# Designing a minibinder against a polyhydroxyalkanoic acid synthase

The target is polyhydroxyalkanoic acid synthase from Dyella monticola.

Target sequence, possibly a single domain of the protein: MPSIDIRRPHQLSSAEAHAVIDKVAARMREKFDVQTQWQNEALTFQRPGINGKIAINSDEIHVSAQLGMLLSPLKSMIEQEIRRKLDEHFG

Starting binder sequence: SMKYAKEFEKLVDKMLEKYKDELTKKEKKEVKRVGKKMVKIAKGVPPERSRPDELVAEAFQEGLQKPISKEEAIILVKNANMILLLVYND

The predicted pose of the binder on its target:
Amino acid sequence: MPSIDIRRPHQLSSAEAHAVIDKVAARMREKFDVQTQWQNEALTFQRPGINGKIAINSDEIHVSAQLGMLLSPLKSMIEQEIRRKLDEHFG
Amino acid sequence: SMKYAKEFEKLVDKMLEKYKDELTKKEKKEVKRVGKKMVKIAKGVPPERSRPDELVAEAFQEGLQKPISKEEAIILVKNANMILLLVYND
Repeated sequence: MPSIDIRRPHQLSSAEAHAVIDKVAARMREKFDVQTQWQNEALTFQRPGINGKIAINSDEIHVSAQLGMLLSPLKSMIEQEIRRKLDEHFG
Repeated sequence: SMKYAKEFEKLVDKMLEKYKDELTKKEKKEVKRVGKKMVKIAKGVPPERSRPDELVAEAFQEGLQKPISKEEAIILVKNANMILLLVYND
């Protein structure tokens, strides 16, 4: 099963990073009908065809996900968009 | 481009025909609604920026050729639309 595994440095405090990811989660729920939950310093997310998490570490954001239905062959395109969004929010 | 707008229309019609005896009236309406969104997005993309449309159409077509359930097909078309929204609007 194809998987996403992206690590991106950040210079924010834990609280600032958490606030950014809260905004991302709200958009995911609103725009993409994704369920989200916080588990400690990781936001978990699920919808049919993609399940994953966004983890906040002290100096990096780690996005990991498993891809299914239609999304597997589009992995590279999805990775590119995730990196672009991370740059937008943490750049 | 009109090319991929027509392609998405054809693929949605193919899905509706394949599952016509299994889909409820509500499900057919939802699939048509999602299909119209995909067509609208594709119409707004100039041909030189349509590589994502091409890849999504290929993935959608390949998925529909497999022996998948109607529930899986509904997921397939909704995921196709989600990727178009991600790439072109978000």

Every structure and every effect on binding described here is predicted by computation, not measured.

## 1. Asn79 to Leu

Changing Asn79 to Leu, in the binder's fourth helix, gives a mutant that ranks far lower than the starting design. Asn79 hydrogen-bonds to target Arg47 and to the backbone of target Pro48, while resting against target Leu71. Leucine is similar in size but has no polar group, and it keeps only the Leu71 contact. The binder also shifts, separating its Pro52 from target Met77 and its Asp90 from target Arg27. The asparagine's hydrogen bonds probably help hold the binder in register, and Asn79 is retained.

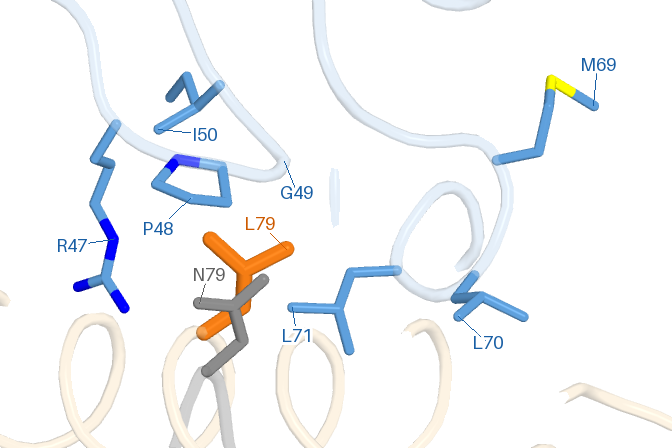
Asn79 to Leu near target Arg47, Pro48 and Leu71, with the old side chain in gray, the new one in orange and target residues in blue. Each close-up shows one of several predicted models, with close polar atoms joined by dashes; only those that persist from model to model count as bonds in the text.

## 2. Pro52 to Tyr and Asp90 to Gln

Pro52 to Tyr in the binder's third helix, together with Asp90 to Gln at its C-terminus, is expected to hurt. Tyr52 preserves the proline's contact with target Met77 and adds a hydrogen bond to target Glu81, and binder Leu55 also reaches Met77. Neutral Gln90 lies against target Lys85, but has only a backbone hydrogen bond to target Arg27 where aspartate had a salt bridge. Losing that charge pair may outweigh the gains, although the two effects cannot be separated. Neither substitution is kept.

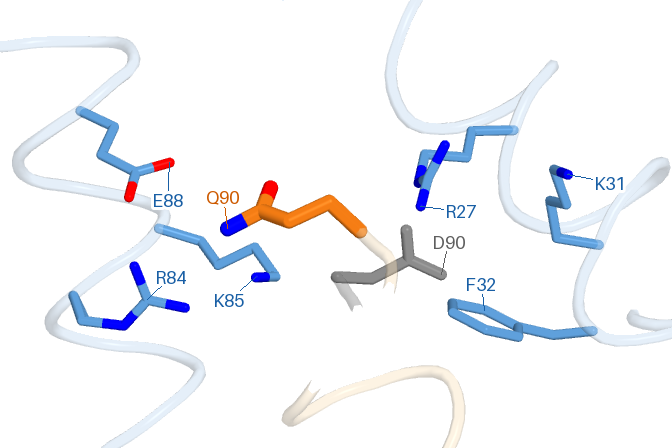
Asp90 to Gln, with target Arg27, Lys31 and Lys85 among the surrounding residues.

## 3. Glu72 to Met and Lys78 to Arg

With Glu72 to Met and Lys78 to Arg in its fourth helix, the binder is far inferior by the score. Met72 settles against target Met69, which the glutamate only grazed, and binder Ile68 joins it there. Arg78, like the lysine, scarcely reaches target Arg47. Farther away, the salt bridge between binder Asp90 and target Arg27 disappears. That may contribute, but the contacts do not readily explain so large a drop. The starting design remains the best so far.

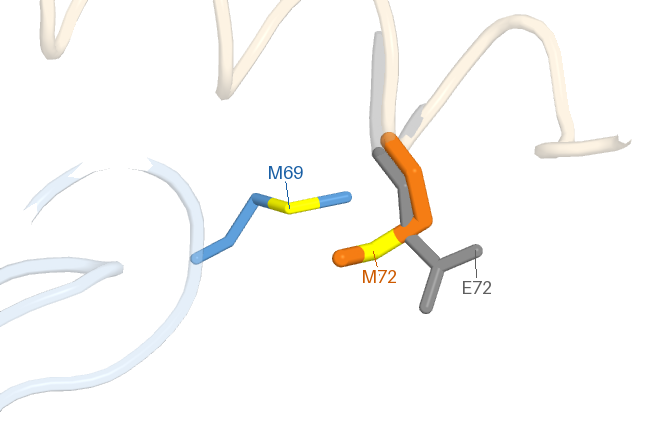
Glu72 to Met beside target Met69.

## 4. Ala80 to Asp

By the model, Ala80 to Asp makes the design much less likely to bind. This alanine in the binder's fourth helix has no consistent contact with the target, yet the mutant cannot be placed reliably on the target at all. A larger, charged side chain may disturb the binder's own packing or sit unfavorably near a nonpolar surface. Alanine stays.

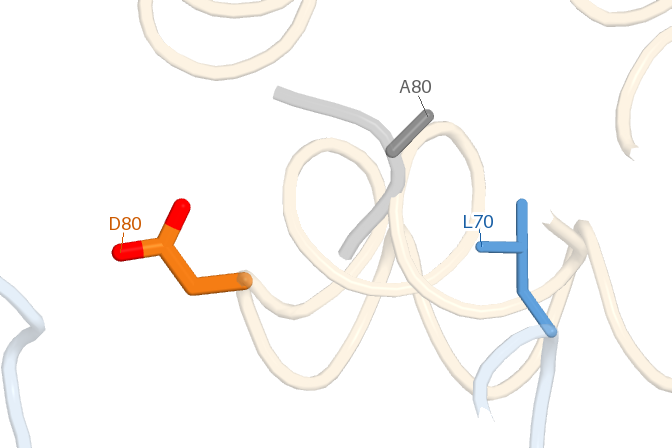
Ala80 to Asp near target Leu70, with the mutant superimposed on the earlier design's pose.

## 5. Val56 to Glu and Lys78 to Glu

The mutant combining Val56 to Glu in the third helix with Lys78 to Glu in the fourth ranks far lower. Both original residues are marginal to the interface: Val56 brushes target Leu74 and Met77, and Lys78 brushes target Arg47. With the glutamates, no dependable bound arrangement emerges. A carboxylate beside the hydrophobic Leu74 and Met77 could be costly because it must shed water, but either substitution might be responsible. Both are dropped.

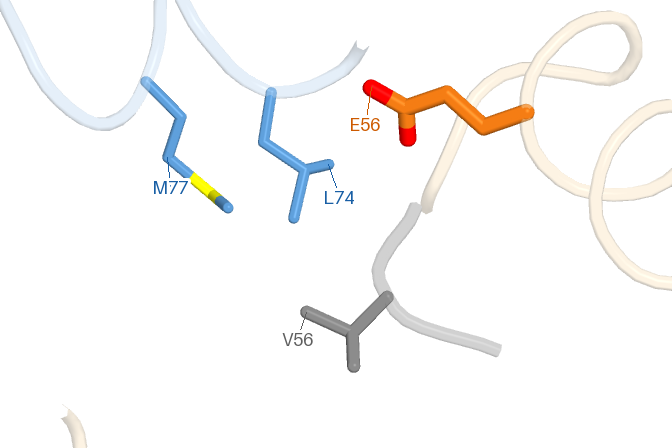
Val56 to Glu near target Leu74 and Met77, with the mutant overlaid on the earlier design's pose.

## 6. Leu76 to Gln

Leu76 to Gln, in the binder's fourth helix, is expected to hurt. Both side chains lie against target Leu70, so the contact survives while its chemistry changes. A leucine side chain offers an amide no hydrogen-bonding partner, which suggests that this spot prefers a nonpolar residue. The starting design is still the best so far.

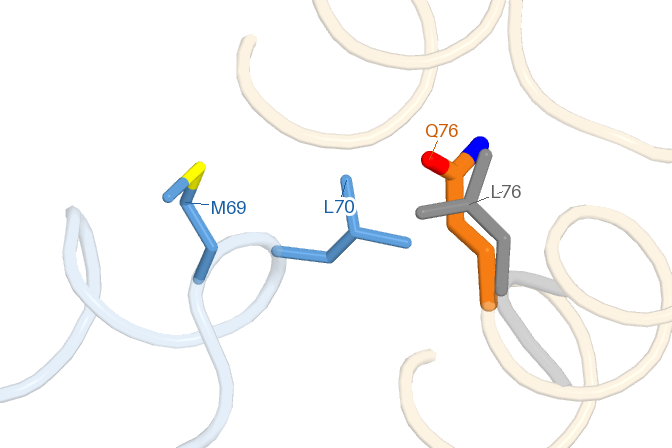
Leu76 to Gln next to target Met69 and Leu70.

## 7. Leu86 to Trp

Changing Leu86 to Trp, near the end of the binder's fourth helix, makes the design much more likely to bind, by the model. Leucine touches target Phe32 and Glu81. Tryptophan keeps these neighbors and extends to target Ile78, Ile82 and Lys85. Its broad indole ring appears to fill a hydrophobic recess, bordered by the carbon chains of charged residues, that leucine only partly occupies.

Elsewhere, binder Leu55 gains a contact with target Met77 as binder Val87 loses one, and binder Asn89 forms a backbone hydrogen bond to target Lys31. This mutant becomes the best design so far.

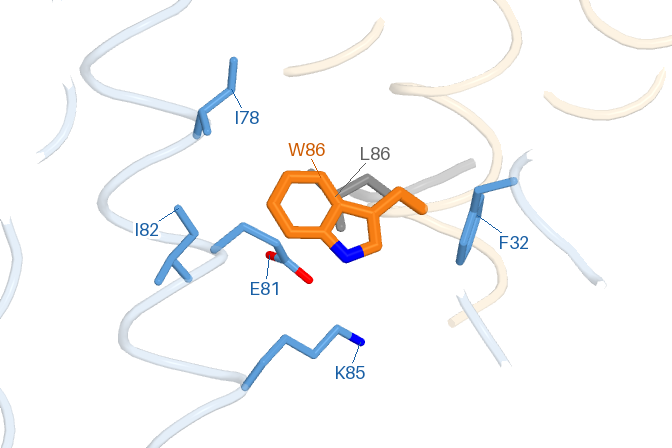
Leu86 to Trp among target Phe32, Ile78, Glu81, Ile82 and Lys85.

## 8. Pro52 to Val and Leu85 to Glu

Adding Pro52 to Val in the third helix and Leu85 to Glu in the fourth yields a binder that ranks higher than the best design so far. Valine meets target Met77 just as proline did. Leu85 rested on target Phe32, whereas Glu85 only skims that residue and target Lys31, so added contact does not explain the gain. Valine might suit the helical backbone better, or glutamate might complement the nearby positive charge, but neither is tested alone. Both are carried forward alongside Trp86.

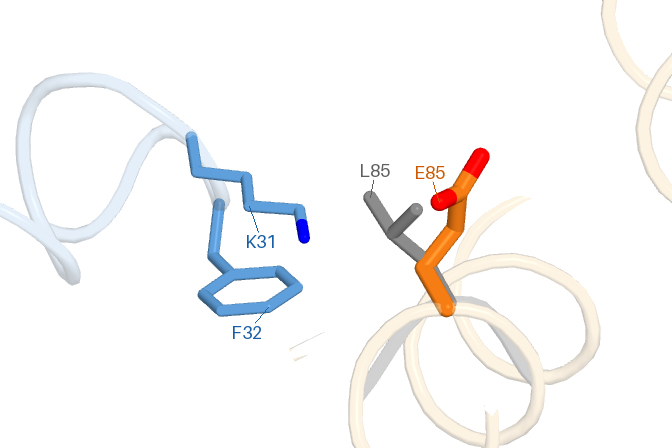
Leu85 to Glu beside target Lys31 and Phe32.

## 9. Trp86 to Phe

The Trp86 to Phe mutant is inferior by the score. Phenylalanine retains most of the tryptophan's neighbors and adds a backbone hydrogen bond to target Lys85, but falls short of target Ile78. Binder Asp90 also loses its salt bridge to target Arg27 and its contact with target Phe32, and ends up near the like charge of target Glu88. The smaller ring seems to fill the recess less completely, and Trp86 stays.

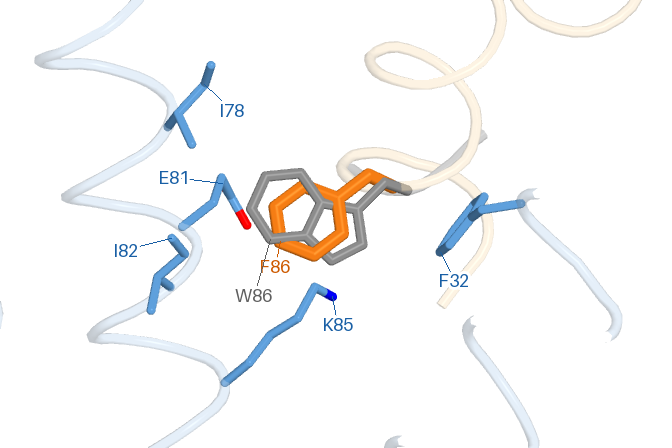
Trp86 to Phe, shown with target Phe32, Ile78, Glu81, Ile82 and Lys85.

## 10. Leu76 to Phe

Leu76 to Phe, in the binder's fourth helix, is expected to help. In the best design so far, leucine lies against target Met69 and Leu70; phenylalanine instead covers target Leu70 and Leu71. Binder Glu72, Ile75 and Asn79 also let go of Met69, while binder Val56, Ala59 and Ile68 gain contacts with target Leu74, Pro73 and Leu70, respectively.

Taken with the glutamine result, this suggests that the leucine-rich patch favors a large nonpolar partner, although the rearranged neighboring contacts may supply part of the benefit. Phe76 is carried forward.

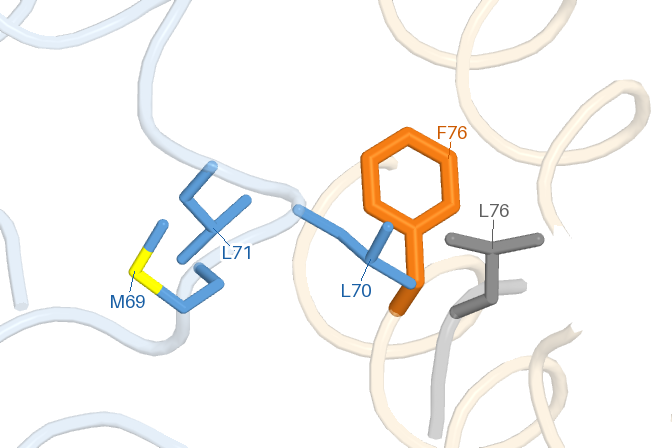
Leu76 to Phe alongside target Met69, Leu70 and Leu71.

## 11. Ile75 to Trp and Asn79 to Trp

Introducing Ile75 to Trp and Asn79 to Trp, a turn apart on the fourth helix, leaves the binder far less likely to bind, according to the model. Ile75 sits against target Pro48, while Asn79 hydrogen-bonds to target Arg47 and the Pro48 backbone and touches target Ile50 and Leu71. The mutant has no trustworthy placement on the target. The bulky rings probably crowd this region and displace the asparagine's hydrogen bonds, though their separate effects are unknown. Neither is kept.

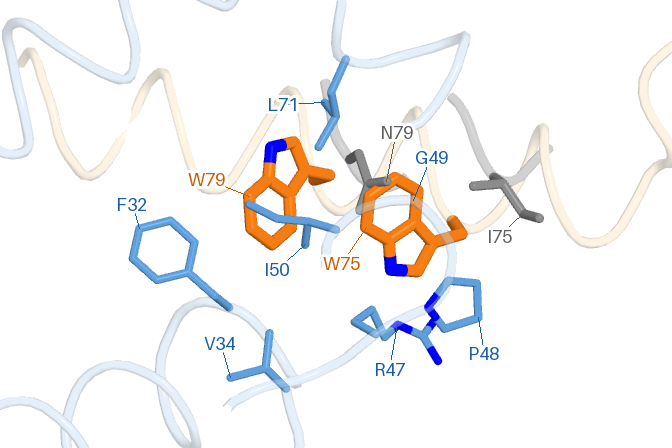
Asn79 to Trp and Ile75 to Trp near target Arg47, Pro48, Ile50 and Leu71.

## 12. Ile83 to Leu and Trp86 to Tyr

Pairing Ile83 to Leu with Trp86 to Tyr, both in the binder's fourth helix, gives a mutant that ranks lower. Ile83 spans target Met77 and Ile78, but leucine reaches only Ile78. Tyr86 holds on to target Phe32, Glu81 and Lys85 while losing target Ile78 and Ile82. Each substitution gives up hydrophobic contact, so either could contribute, and both are discarded.

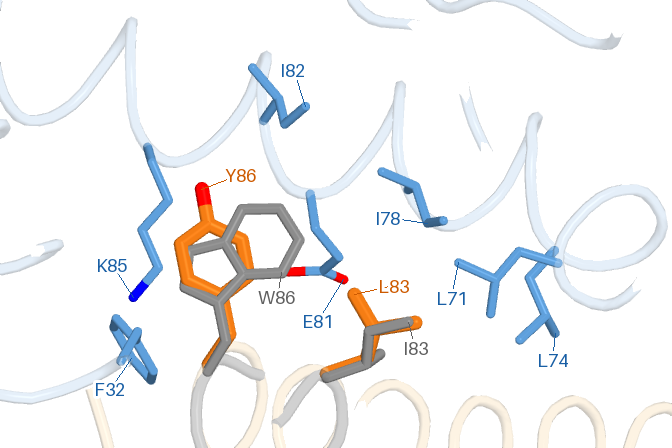
Trp86 to Tyr and Ile83 to Leu, with target Phe32, Ile78, Glu81, Ile82 and Lys85.

## 13. Trp86 to Glu

Trp86 to Glu is expected to hurt the binder greatly. Glutamate forms salt bridges with target Arg27 and Lys85 and still touches target Phe32, but gives up target Ile78, Glu81 and Ile82. The binder's tail loses contacts too: Asn89 and Asp90 no longer bond to target Lys31, and Asp90 leaves Phe32. Charge pairs at the rim apparently cannot replace the burial of a large ring. The best design so far is unchanged.

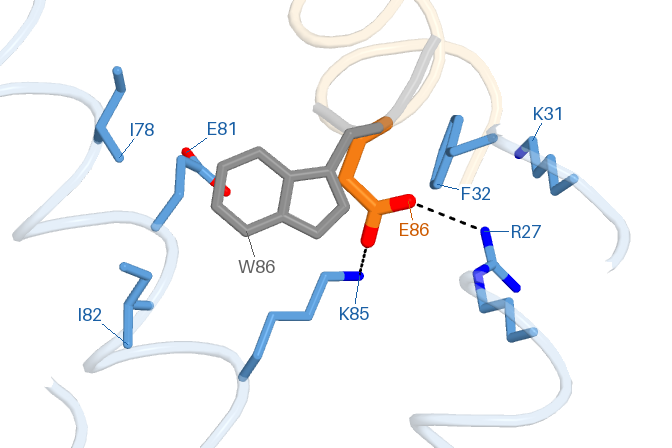
Trp86 to Glu amid target Arg27, Lys31, Phe32, Ile78, Ile82 and Lys85.

## 14. Leu55 to Lys and Trp86 to Ala

By the score, a binder carrying Leu55 to Lys in the third helix and Trp86 to Ala in the fourth is far inferior. Lys55 maintains the leucine's contact with target Met77, although binder Ile83 loses its own. Alanine's methyl group reaches only target Phe32, abandoning the rest of the tryptophan's site. The other results at position 86 make this a likely cause, but a cost from the lysine cannot be excluded. Neither substitution is adopted.

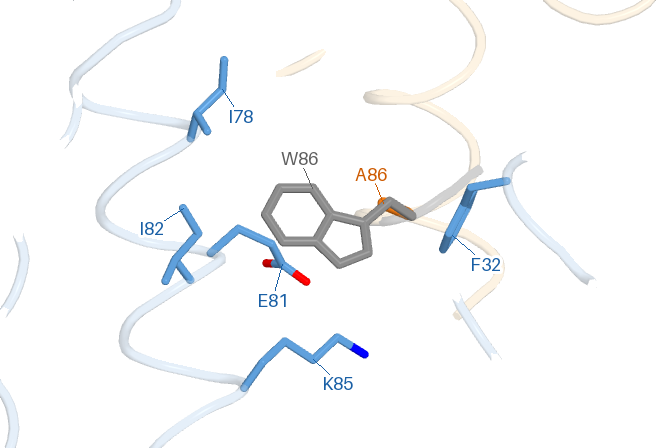
Trp86 to Ala facing target Phe32, Ile78, Glu81, Ile82 and Lys85.

## 15. Trp86 to Asp

The Trp86 to Asp mutant ranks far lower. Aspartate touches target Phe32 and pairs with the charge of target Lys85, but misses target Ile78, Glu81 and Ile82. Binder Asp90 also parts from Phe32. As with glutamate, a new salt bridge seems poor compensation for lost hydrophobic packing, and tryptophan is retained.

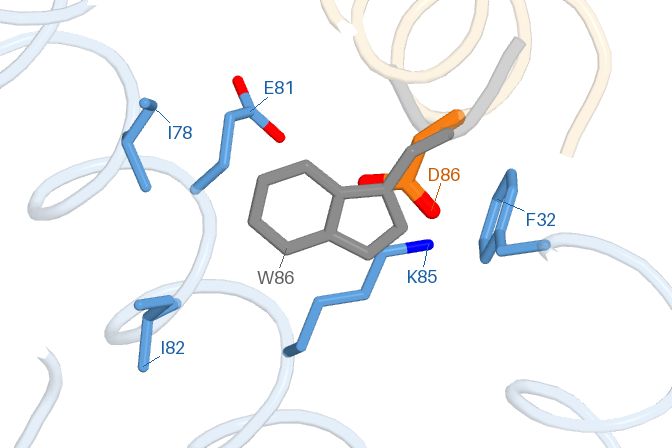
Trp86 to Asp, drawn with target Phe32, Ile78, Glu81, Ile82 and Lys85.

## 16. Glu85 to Asp

With Glu85 to Asp in its fourth helix, the binder ranks about the same. Glutamate makes only glancing contact with target Phe32, whereas the shorter aspartate rests against it. The charge is conserved, and this peripheral position appears to tolerate either length. With no clear gain, Glu85 stays.

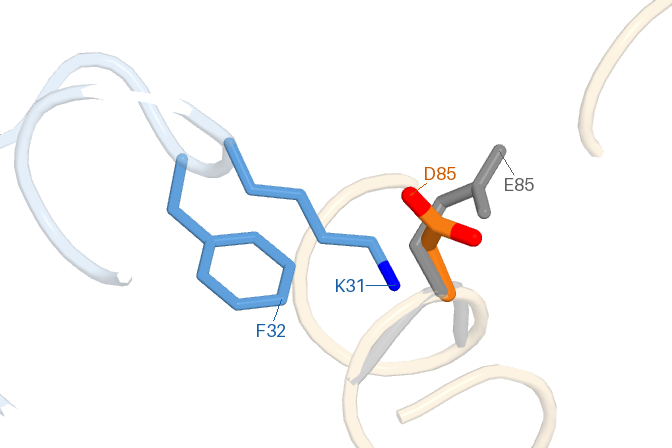
Glu85 to Asp next to target Lys31 and Phe32.

## 17. Ile68 to Phe

Ile68 to Phe, in the loop before the binder's fourth helix, makes binding much less likely, by the model. Isoleucine leans on target Leu70, but phenylalanine finds no lasting contact with the target. Binder Val56, Phe76 and Asn79 also lose touch with target Leu74, Leu71 and Ile50, respectively. The ring may fit the loop poorly and unsettle the neighboring interface. Ile68 is kept.

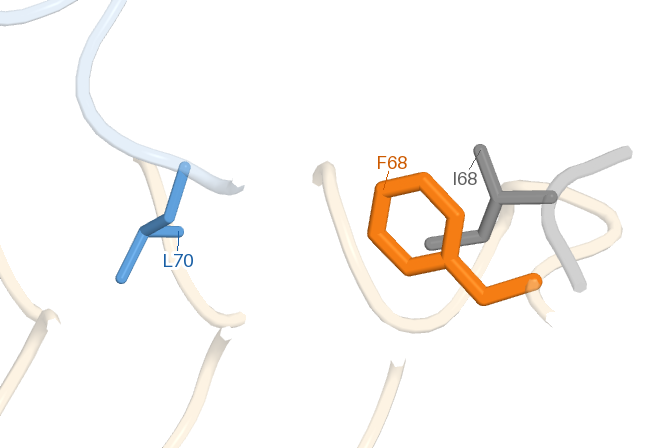
Ile68 to Phe near target Leu70.

## The final design and what the target wants

The best design overall is mutant 10, which carries Pro52 to Val, Leu76 to Phe, Leu85 to Glu and Leu86 to Trp. It ranks far higher than the starting design, and its interface is predicted with confidence.

Final binder sequence: SMKYAKEFEKLVDKMLEKYKDELTKKEKKEVKRVGKKMVKIAKGVPPERSRVDELVAEAFQEGLQKPISKEEAIIFVKNANMILEWVYND

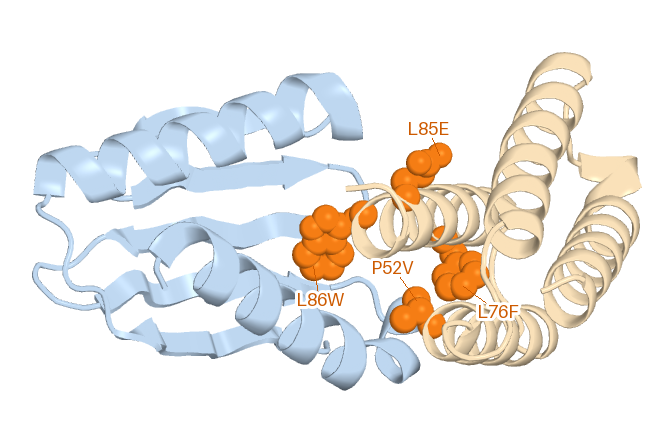
The whole final complex, with the target in pale blue, the binder in pale orange and the side chains that differ from the start as orange spheres.

The predictions favor a largely hydrophobic face on the binder's fourth helix. Position 86 does best with tryptophan, the only residue tried there that reaches target Ile78 as well as Phe32 and Ile82. Position 76 prefers phenylalanine to leucine, and leucine to glutamine, against the patch around target Leu70. Between them, binder Met82 and Ile83 continue the nonpolar surface, while Val52, Leu55, Val56 and Ala59 of the third helix cover target Pro73, Leu74 and Met77.

The predictions also favor keeping specific polar contacts. Binder Asn79 offers a compact amide to target Arg47 and the backbone of target Pro48. Binder Asp90 presents an acid to target Arg27, Lys31 and Lys85, although its contribution is never isolated. At the edge, binder position 85 accepts either glutamate or aspartate.

The binder substitutions predicted to be worth avoiding are smaller or acidic residues at 86, a polar amide at 76, a hydrophobic replacement at 79, aspartate at 80 and phenylalanine at 68. On this target, charged groups are expected to serve best around the rim, where they do not displace hydrophobic packing.